Nanobody variants against the ribonuclease VapC

The target was the bacterial ribonuclease VapC: MRRIAIDTNIYISFKLNDQNVVEALRDCDLIGVDITVIAELFSGFSLGAKEKKNRQELEAFLNTPRVEVLLHDLETADYYALIVKKLKAKGRPIPTNDIWIAANAMKHGLALYSFDNHFEEIEGLLLLSTIRNDA

The starting nanobody, numbered sequentially along its chain, was: EVQLVESGGGLVQPGGSLTLSCAASGFDFSPYVMAWYRQAPGKKRELVAGINLFGWTEYADSVKGRFTISRDNAKNSVYLQMNSLRAEDTAVYYCAALQKSSLGRPRRGYWGQGTLVTVSS

In silico complex, binder last:
């Protein structure tokens, strides 16, 4: 039984009916969506022609009982600072929003589901193993 | 203005089947989790099944494998196919449209009047 967090690209892939993503999310007991992911989605929606429809679809996803919005607090900030310190020691920069997403996943004890290899650089972050279709 | 109207309840023998329907009107059905709840006499109302816009379903353990929820967004309708009915399935069944308050919105929930299902020999 899986408890995960997702990033923006996983949500988009779900919406584009990527069957591996659809099946992975269907099997989860809890899906955390960081507020940073929602901000990125709202931002992208506001630049397109289908903002109202896209927001309604996201609302439907977030209303699903096993889907939870993850807010930031002082504990999230502590994880953020720890990640930044370790990444600086390694010389491995990662986009700021990705650091927030990782920090909040760690705070909540969630495995992060993402296609982005950047997250492999974050020590202590649990990652959902990725199975890719080669088709 | 907002209405959820259940139909299809009735008397059925154990092992039988029944299809409940719920017609929604007066609101945009799309973002809601549509659900069936039931309440037997003297018991608390309990979730039976739910379905979101994407076809994701959830079921109470007591009905898994026997009941199937579906929705037809073009018709603003939700259905509950009930198979292998048992005496313990006897209850008033309610259609509900539910929205969480996780986005800082006031909780919104609409409920139908209910339809009685009686499973008896």
């Amino acid at each position: 039984m899986r408890r995960i967090a997702i990033d923006t690209n996983i949500y988009i892939s779900f919406k584009l009916n990527d069957q591996n993503v659809v099946e992975a999310l269907r099997d989860c007991d809890l899906i955390g969506v960081d507020i940073t992911v929602i901000a990125e989605l709202f931002s992208g929606f506001s630049l397109g022609a289908k903002e109202k429809k896209n927001r309604q679809e996201l609302e439907a996803f977030l209303n699903t009982p096993r889907v939870e919005v993850l807010l930031h607090d002082l504990e999230t900030a502590d994880y953020y600072a720890l990640i930044v310190k370790k990444l600086k020691a390694k010389g491995r920069p990662i986009p700021t929003n990705d650091i927030w997403i990782a920090a909040n996943a760690m705070k909540h004890g969630l495995a992060l589901y993402s296609f982005d290899n950047h997250f492999e650089e974050i020590e202590g972050l649990l990652l959902l193993s990725t199975i890719r279709n080669d088709a | 203005e907002v209405q959820l109207v259940e139909s299809g309840g009735g008397l059925v023998q154990p092992g039988g089947s029944l299809t409940l329907s719920c017609a929604a009107s007066g609101f945009d059905f799309s973002p809601y989790v549509m659900a069936w709840y039931r309440q037997a006499p003297g018991k608390k109302r309990e979730l039976v099944a739910g379905i979101n816009l994407f076809g994701w379903t959830e079921y109470a353990d007591s009905v898994k494998g026997r009941f199937t929820i579906s929705r037809d967004n073009a018709k603003n309708s939700v259905y509950l196919q009930m198979n292998s009915l048992r005496a313990e399935d006897t209850a008033v069944y309610y259609c509900a449209a539910l929205q969480k308050s996780s986005l800082g919105r006031p909780r919104r929930g609409y409920w139908g009047q209910g339809t009685l299902v009686t499973v008896s020999s």

All structures and outcomes here were predicted by computation, and none was checked by experiment.

The first step was V33→I in the binder's CDR1, where valine rested against target N63. Predicted binding was weaker, and the starting design remained the baseline. The variant could not be placed reliably on the target, so its contacts were unknown. Isoleucine is only one carbon larger than valine, which suggests there was little spare room beside N63.

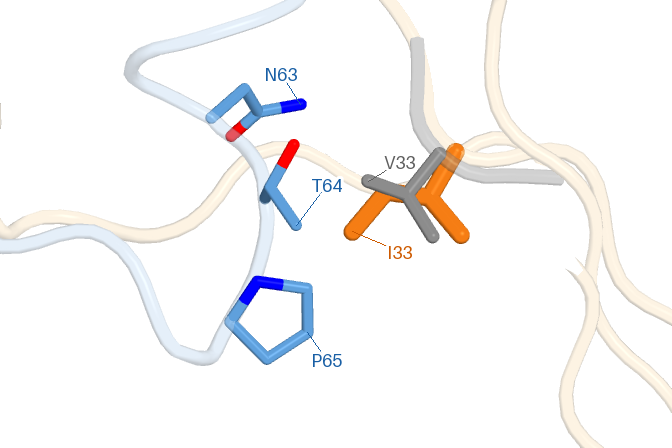
Binder edit V33→I, with the old side chain in gray, the new one in orange and target N63, T64 and P65 in blue. Dashes in these pictures mark polar contacts in a single prediction; the discussion ignores those that don't recur across predictions.

The second step, L103→I, changed a CDR3 leucine that had no consistent contact with the target. Predicted binding stayed about the same, and the edit was not kept. The isoleucine lay against target V69, but this small nonpolar contact apparently brought no net benefit.

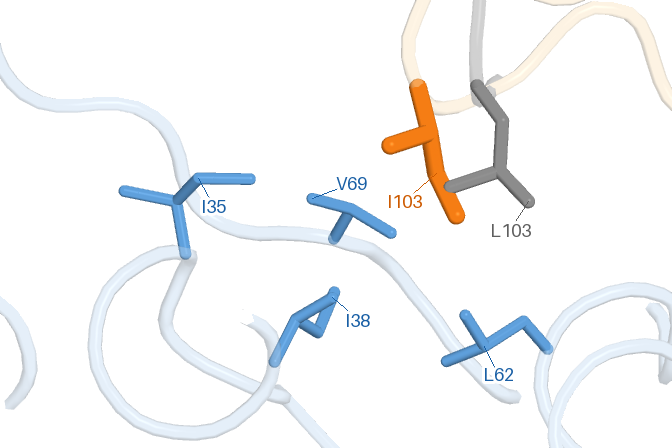
Binder edit L103→I with target I35, I38, L62 and V69.

In the third step, F54→D replaced a CDR2 phenylalanine that nestled against target F14, A60 and F61. The variant was predicted to bind far worse and was set aside. No dependable model of the complex emerged. Aspartate probably both gave up the ring's packing and brought a charge to a hydrophobic patch, where shedding its water would be costly.

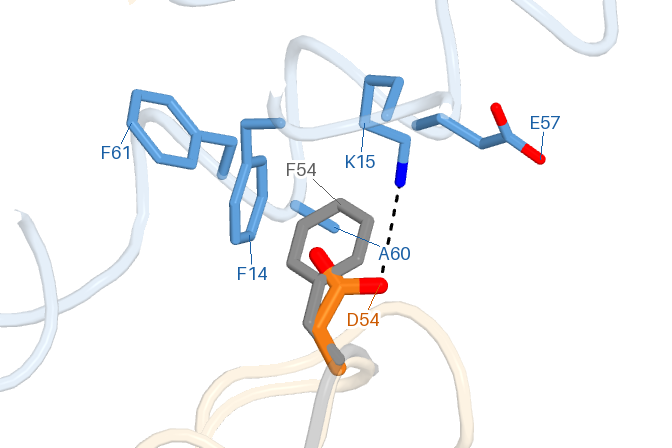
Binder edit F54→D among target F14, K15, E57, A60 and F61.

The fourth step was K100→H in CDR3. The lysine hydrogen-bonded to the backbone of target L62, T64 and V67, lay along N63 and P65, and formed a salt bridge with E68, while its own backbone bonded to N63. Predicted binding was much weaker with histidine, so lysine stayed. The variant's placement was uncertain, but a shorter, mostly neutral ring would be unlikely to reach the same carbonyls or pair as well with E68.

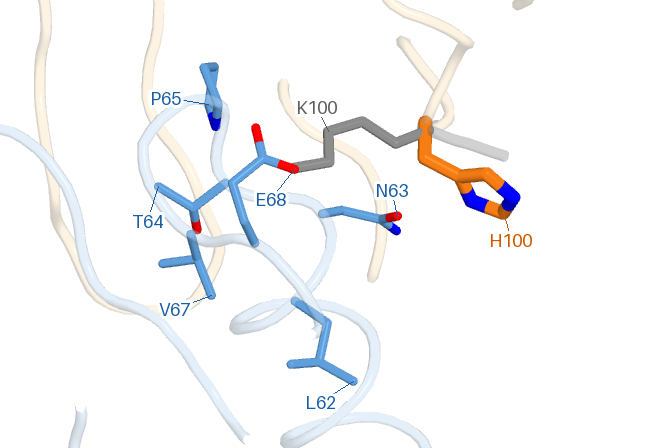
Binder edit K100→H laid onto the baseline pose, with target L62, N63, T64, P65, V67 and E68.

Step five, N52→A, removed a CDR2 amide that hydrogen-bonded to target T64. This design was predicted to bind much worse, and the baseline stood. It had no trustworthy bound position. Alanine's side chain cannot make that bond, and the asparagine may also have helped shape the loop carrying binder F54 and W56.

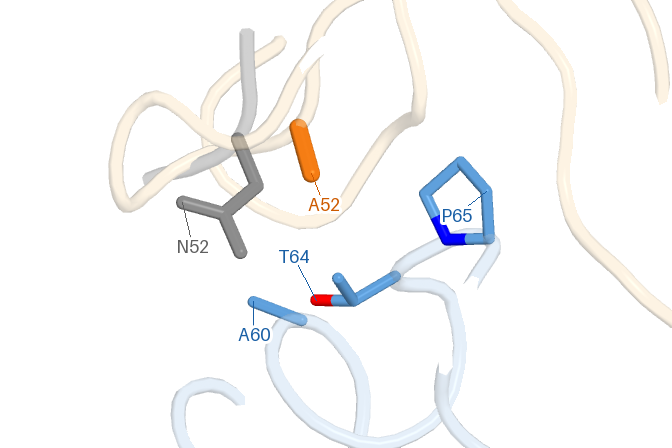
Binder edit N52→A beside target A60, T64 and P65.

Step six made K100→L, at the lysine that linked the binder to target E68 and the backbone around T64. Predicted binding fell sharply, and the edit was dropped. The model gave no clear arrangement for the pair. Leucine offers a hydrocarbon chain without a charged tip, so, taken with histidine, it suggested that packing alone could not replace lysine's reach and charge.

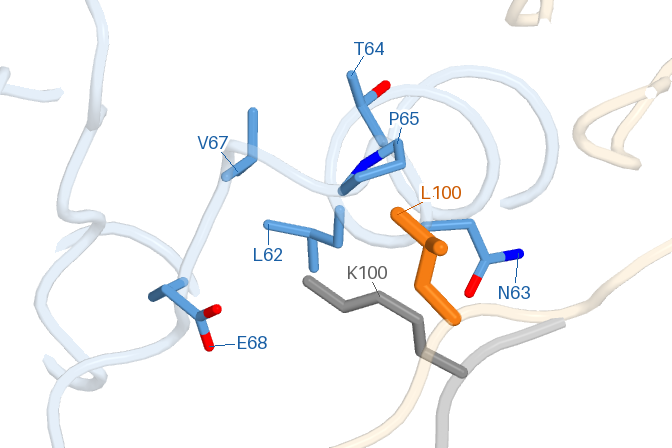
Binder edit K100→L overlaid on the baseline pose, near target L62, T64, V67 and E68.

The seventh step, F54→R, returned to the binder ring that sat against target F14, A60 and F61. Far weaker predicted binding followed, and phenylalanine was retained. The new contacts could not be established. Although target E57 was nearby as a possible partner, the patch seemed to accept a positive charge no more readily than a negative one.

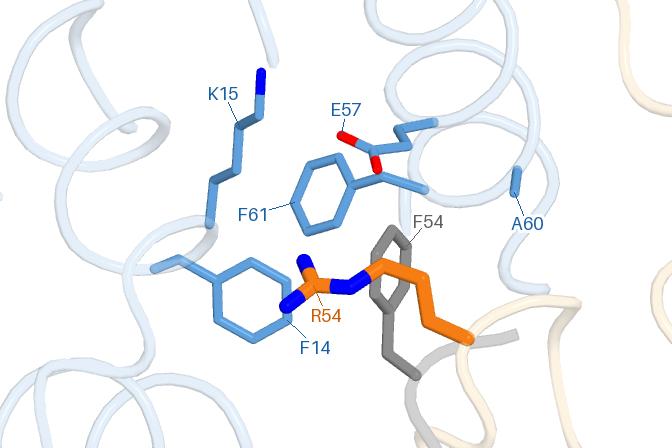
Binder edit F54→R with target F14, K15, E57, A60 and F61.

Step eight was S30→F, at a CDR1 serine that only grazed target A60. The variant was predicted to bind about as well as the baseline and was not adopted. Its ring lay against target Q56 and E57. These polar helix residues probably offered little reward for covering them with a hydrophobic group.

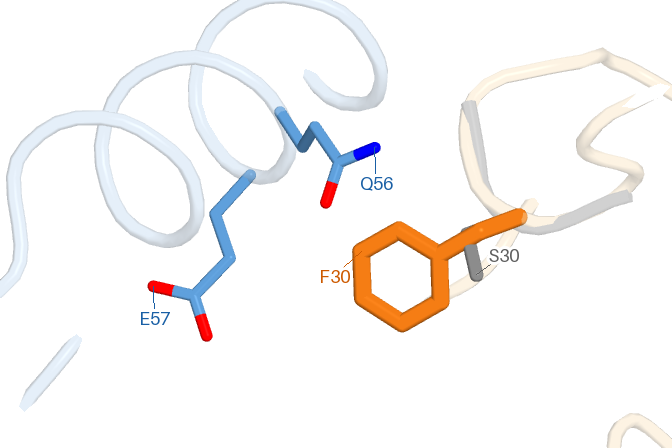
Binder edit S30→F next to target Q56 and E57.

The ninth step, F54→Y, added a hydroxyl to the binder ring that met target F14, A60 and F61. Predicted binding was far weaker, leaving the baseline unchanged. The complex could not be modelled with confidence. The hydroxyl may have been crowded or left without a bonding partner, and all three replacements pointed to a snug site that favored a wholly nonpolar side chain.

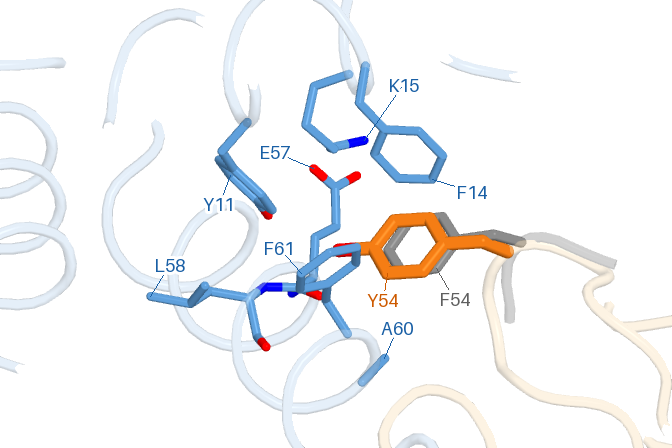
Binder edit F54→Y laid onto the baseline pose, with target residues including Y11, F14, A60 and F61.

Step ten made P31→W in CDR1, where proline leaned on target E59 and its backbone hydrogen-bonded to N63. The design was predicted to bind much worse and was discarded. Its position on the target was unresolved. Tryptophan may have been too bulky so near the target helix, and the loop also lost proline's rigidity.

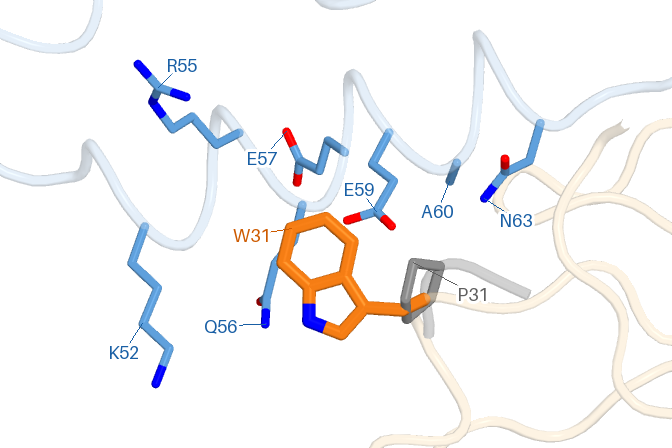
Binder edit P31→W overlaid on the baseline pose, with target residues including R55, Q56, E59 and N63.

In step eleven, P31→L put a medium-sized aliphatic side chain in place of the same proline beside target E59 and N63. Again predicted binding was much weaker, and proline stayed. There was no reliable structure to inspect, but hydrophobic character alone was apparently no substitute for proline's compact ring.

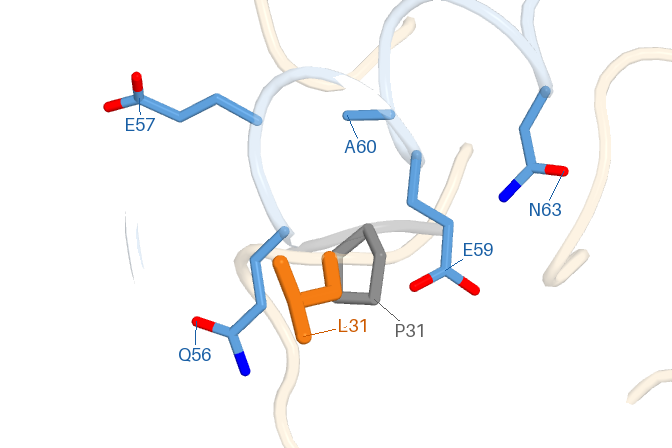
Binder edit P31→L laid onto the baseline pose, beside target Q56, E57, E59, A60 and N63.

The twelfth step was S101→Y, at a CDR3 serine with no lasting contact with the target. Predicted binding was stronger, and this variant became the baseline. The tyrosine packed against target L62 and V69 and hydrogen-bonded to the backbone of V69, while its own backbone bonded to N63. Binder L103 also came to rest on target F42, L58 and E59. Tyrosine probably suited this spot because its ring could cover nonpolar side chains while its hydroxyl reached the strand's backbone, and it may have helped seat the rest of CDR3.

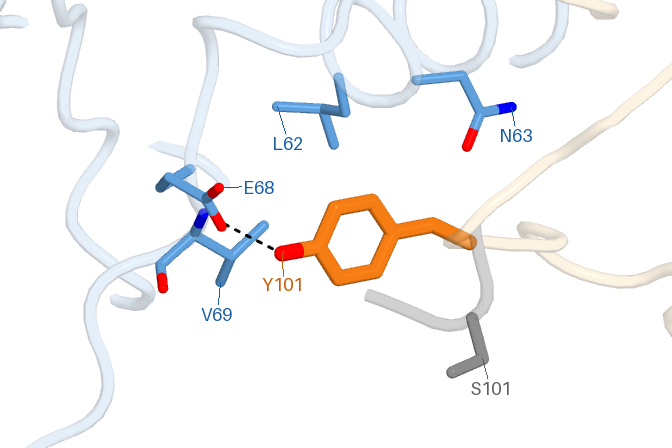
Binder edit S101→Y, with the old binder laid onto the new pose beside target L62, N63, E68 and V69.

Step thirteen made D28→T in CDR1. The aspartate had hydrogen-bonded to target Q56 in the starting design but only brushed it in the current baseline. The variant was predicted to bind better, so T28 was carried forward with Y101. Threonine also just brushed Q56, and the contacts did not explain the gain. Removing a negative charge near the helix bearing target E57 and E59 was one possible cause.

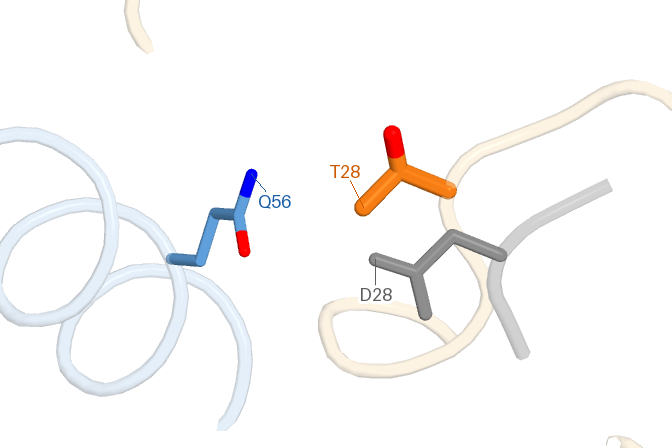
Binder edit D28→T beside target Q56.

Step fourteen, P31→V, replaced the binder proline that still lay against target E59 and bonded through its backbone to N63. Predicted binding weakened greatly, and the edit was rejected. Valine kept both contacts and added packing against target Q56. Elsewhere, binder N52 gained packing against target T64, and binder L103 lost touch with target L58. These modest shifts hardly accounted for so large a drop, hinting that proline's restraint on the backbone mattered more.

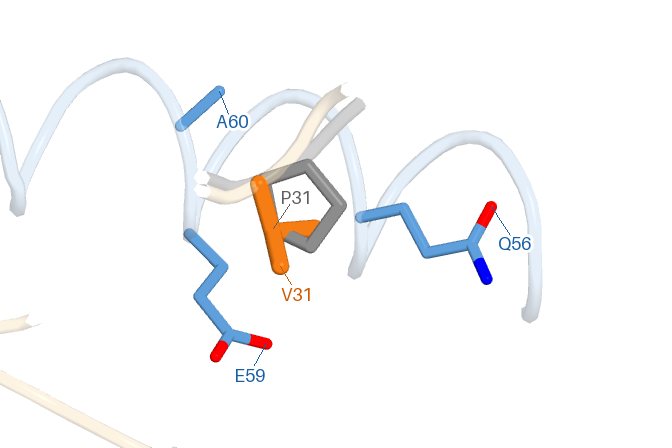
Binder edit P31→V with target Q56, E59 and A60.

The fifteenth step was P31→S, a small polar residue in place of the proline facing target E59 and N63. This variant too was predicted to bind far worse and was not kept. It settled into no convincing position. Since small, branched and bulky replacements had all fared badly, the loss of proline's shape and stiffness was a likelier common cause than crowding.

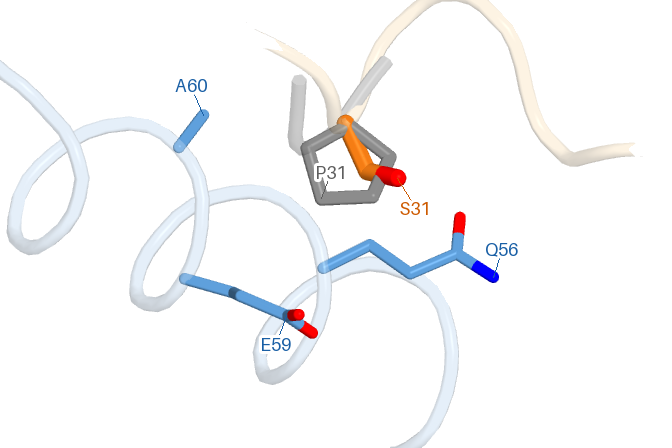
Binder edit P31→S overlaid on the baseline pose, near target Q56, E59 and A60.

Step sixteen made K100→R. In this baseline the lysine bonded to the backbone of target T64, P65 and V67, paired with E68 and held its contacts with N63. Predicted binding was weaker, so lysine remained. Arginine preserved most of these interactions, including the salt bridge, and both it and binder V33 gained packing against target P65. However, the bond to V67 disappeared, as did binder Y101's bond to target V69 and binder L103's contact with target L58. Keeping the charge probably softened the loss, while the broader tip seemed to fit the backbone carbonyls less well.

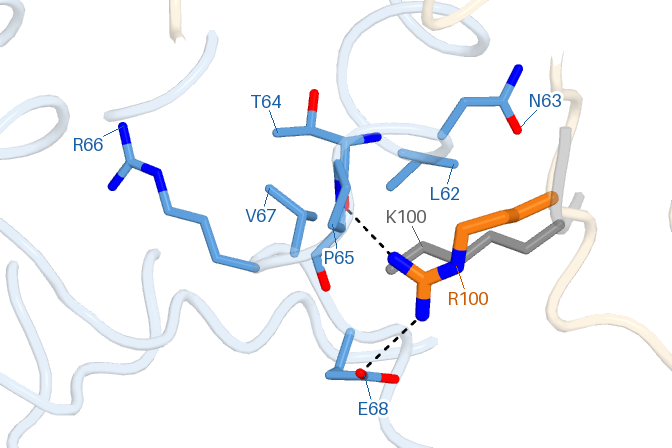
Binder edit K100→R along target L62 through E68.

In step seventeen, G109→D changed a CDR3 glycine that made no regular contact with the target. The design was predicted to bind better and became the baseline, with T28 and Y101 retained. The aspartate had no regular contact either, and binder L103 lost its packing against target L58, so the contacts left the gain unexplained. Replacing a flexible glycine may have steadied the loop.

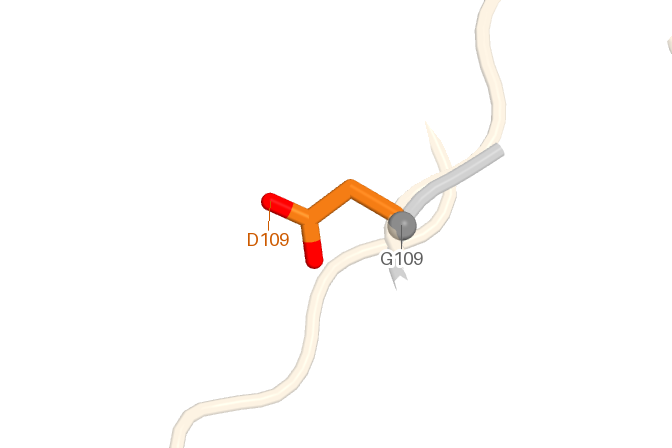
Binder edit G109→D, with no target residue close enough to be drawn.

Step eighteen was S30→I, at the binder serine that lightly touched target Q56 and A60. Predicted binding was essentially unchanged, and serine was kept. Isoleucine made the same glancing contacts. Together with the earlier phenylalanine, this suggested a tolerant position at the rim of the interface.

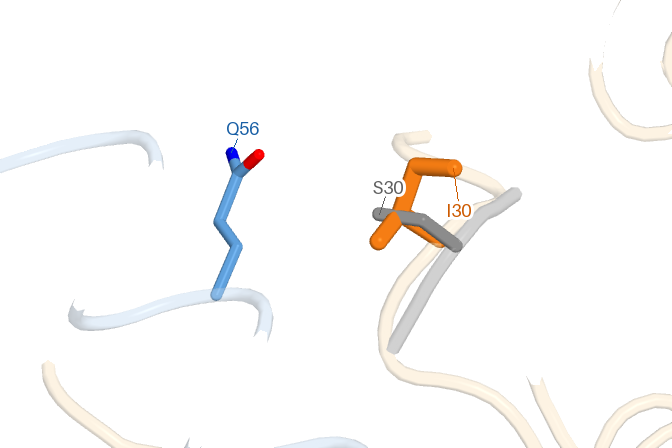
Binder edit S30→I next to target Q56.

The best design overall was: EVQLVESGGGLVQPGGSLTLSCAASGFTFSPYVMAWYRQAPGKKRELVAGINLFGWTEYADSVKGRFTISRDNAKNSVYLQMNSLRAEDTAVYYCAALQKYSLGRPRRDYWGQGTLVTVSS

It carried D28→T, S101→Y and G109→D, and was predicted to bind far better than the starting design, with a confidently modelled interface.

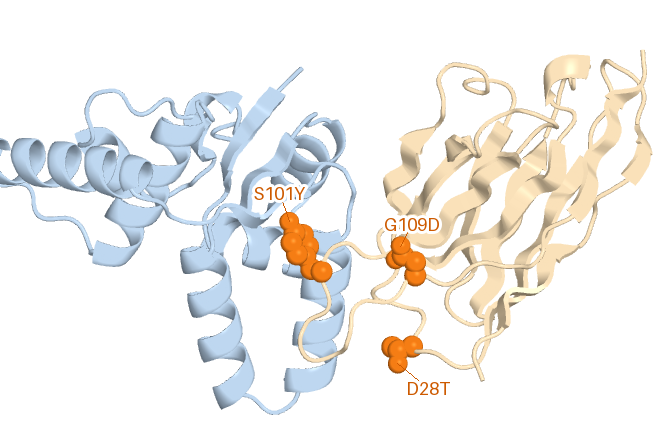
The whole final complex, with the target in pale blue, the binder in pale orange and the side chains that differ from the start as orange spheres.

The predictions favored a binder that gripped the target helix ending at N63, the loop after it and the following strand. In CDR2, that meant a nonpolar ring at F54 against target F14, A60 and F61, and an amide at N52 to bond with target T64. Binder L53 and W56 added packing, the latter across target F14, L25, I31 and F61, though neither was varied. In CDR3, the preferred residues were lysine at 100, for the target loop's backbone and E68, and tyrosine at 101, for target L62 and V69. They were supported by binder L103 against target F42 and a salt bridge from binder R105 to target E59. CDR1 did best with proline at 31 and valine at 33, while binder T28 and D109 helped for reasons the contacts did not show.

The edits to avoid, by these predictions, were a charge or hydroxyl at binder position 54, loss of the amide at 52, extra bulk at 33, and any of the tested replacements for P31 or K100, even arginine for lysine. Larger hydrophobic side chains at position 30 brought no predicted gain.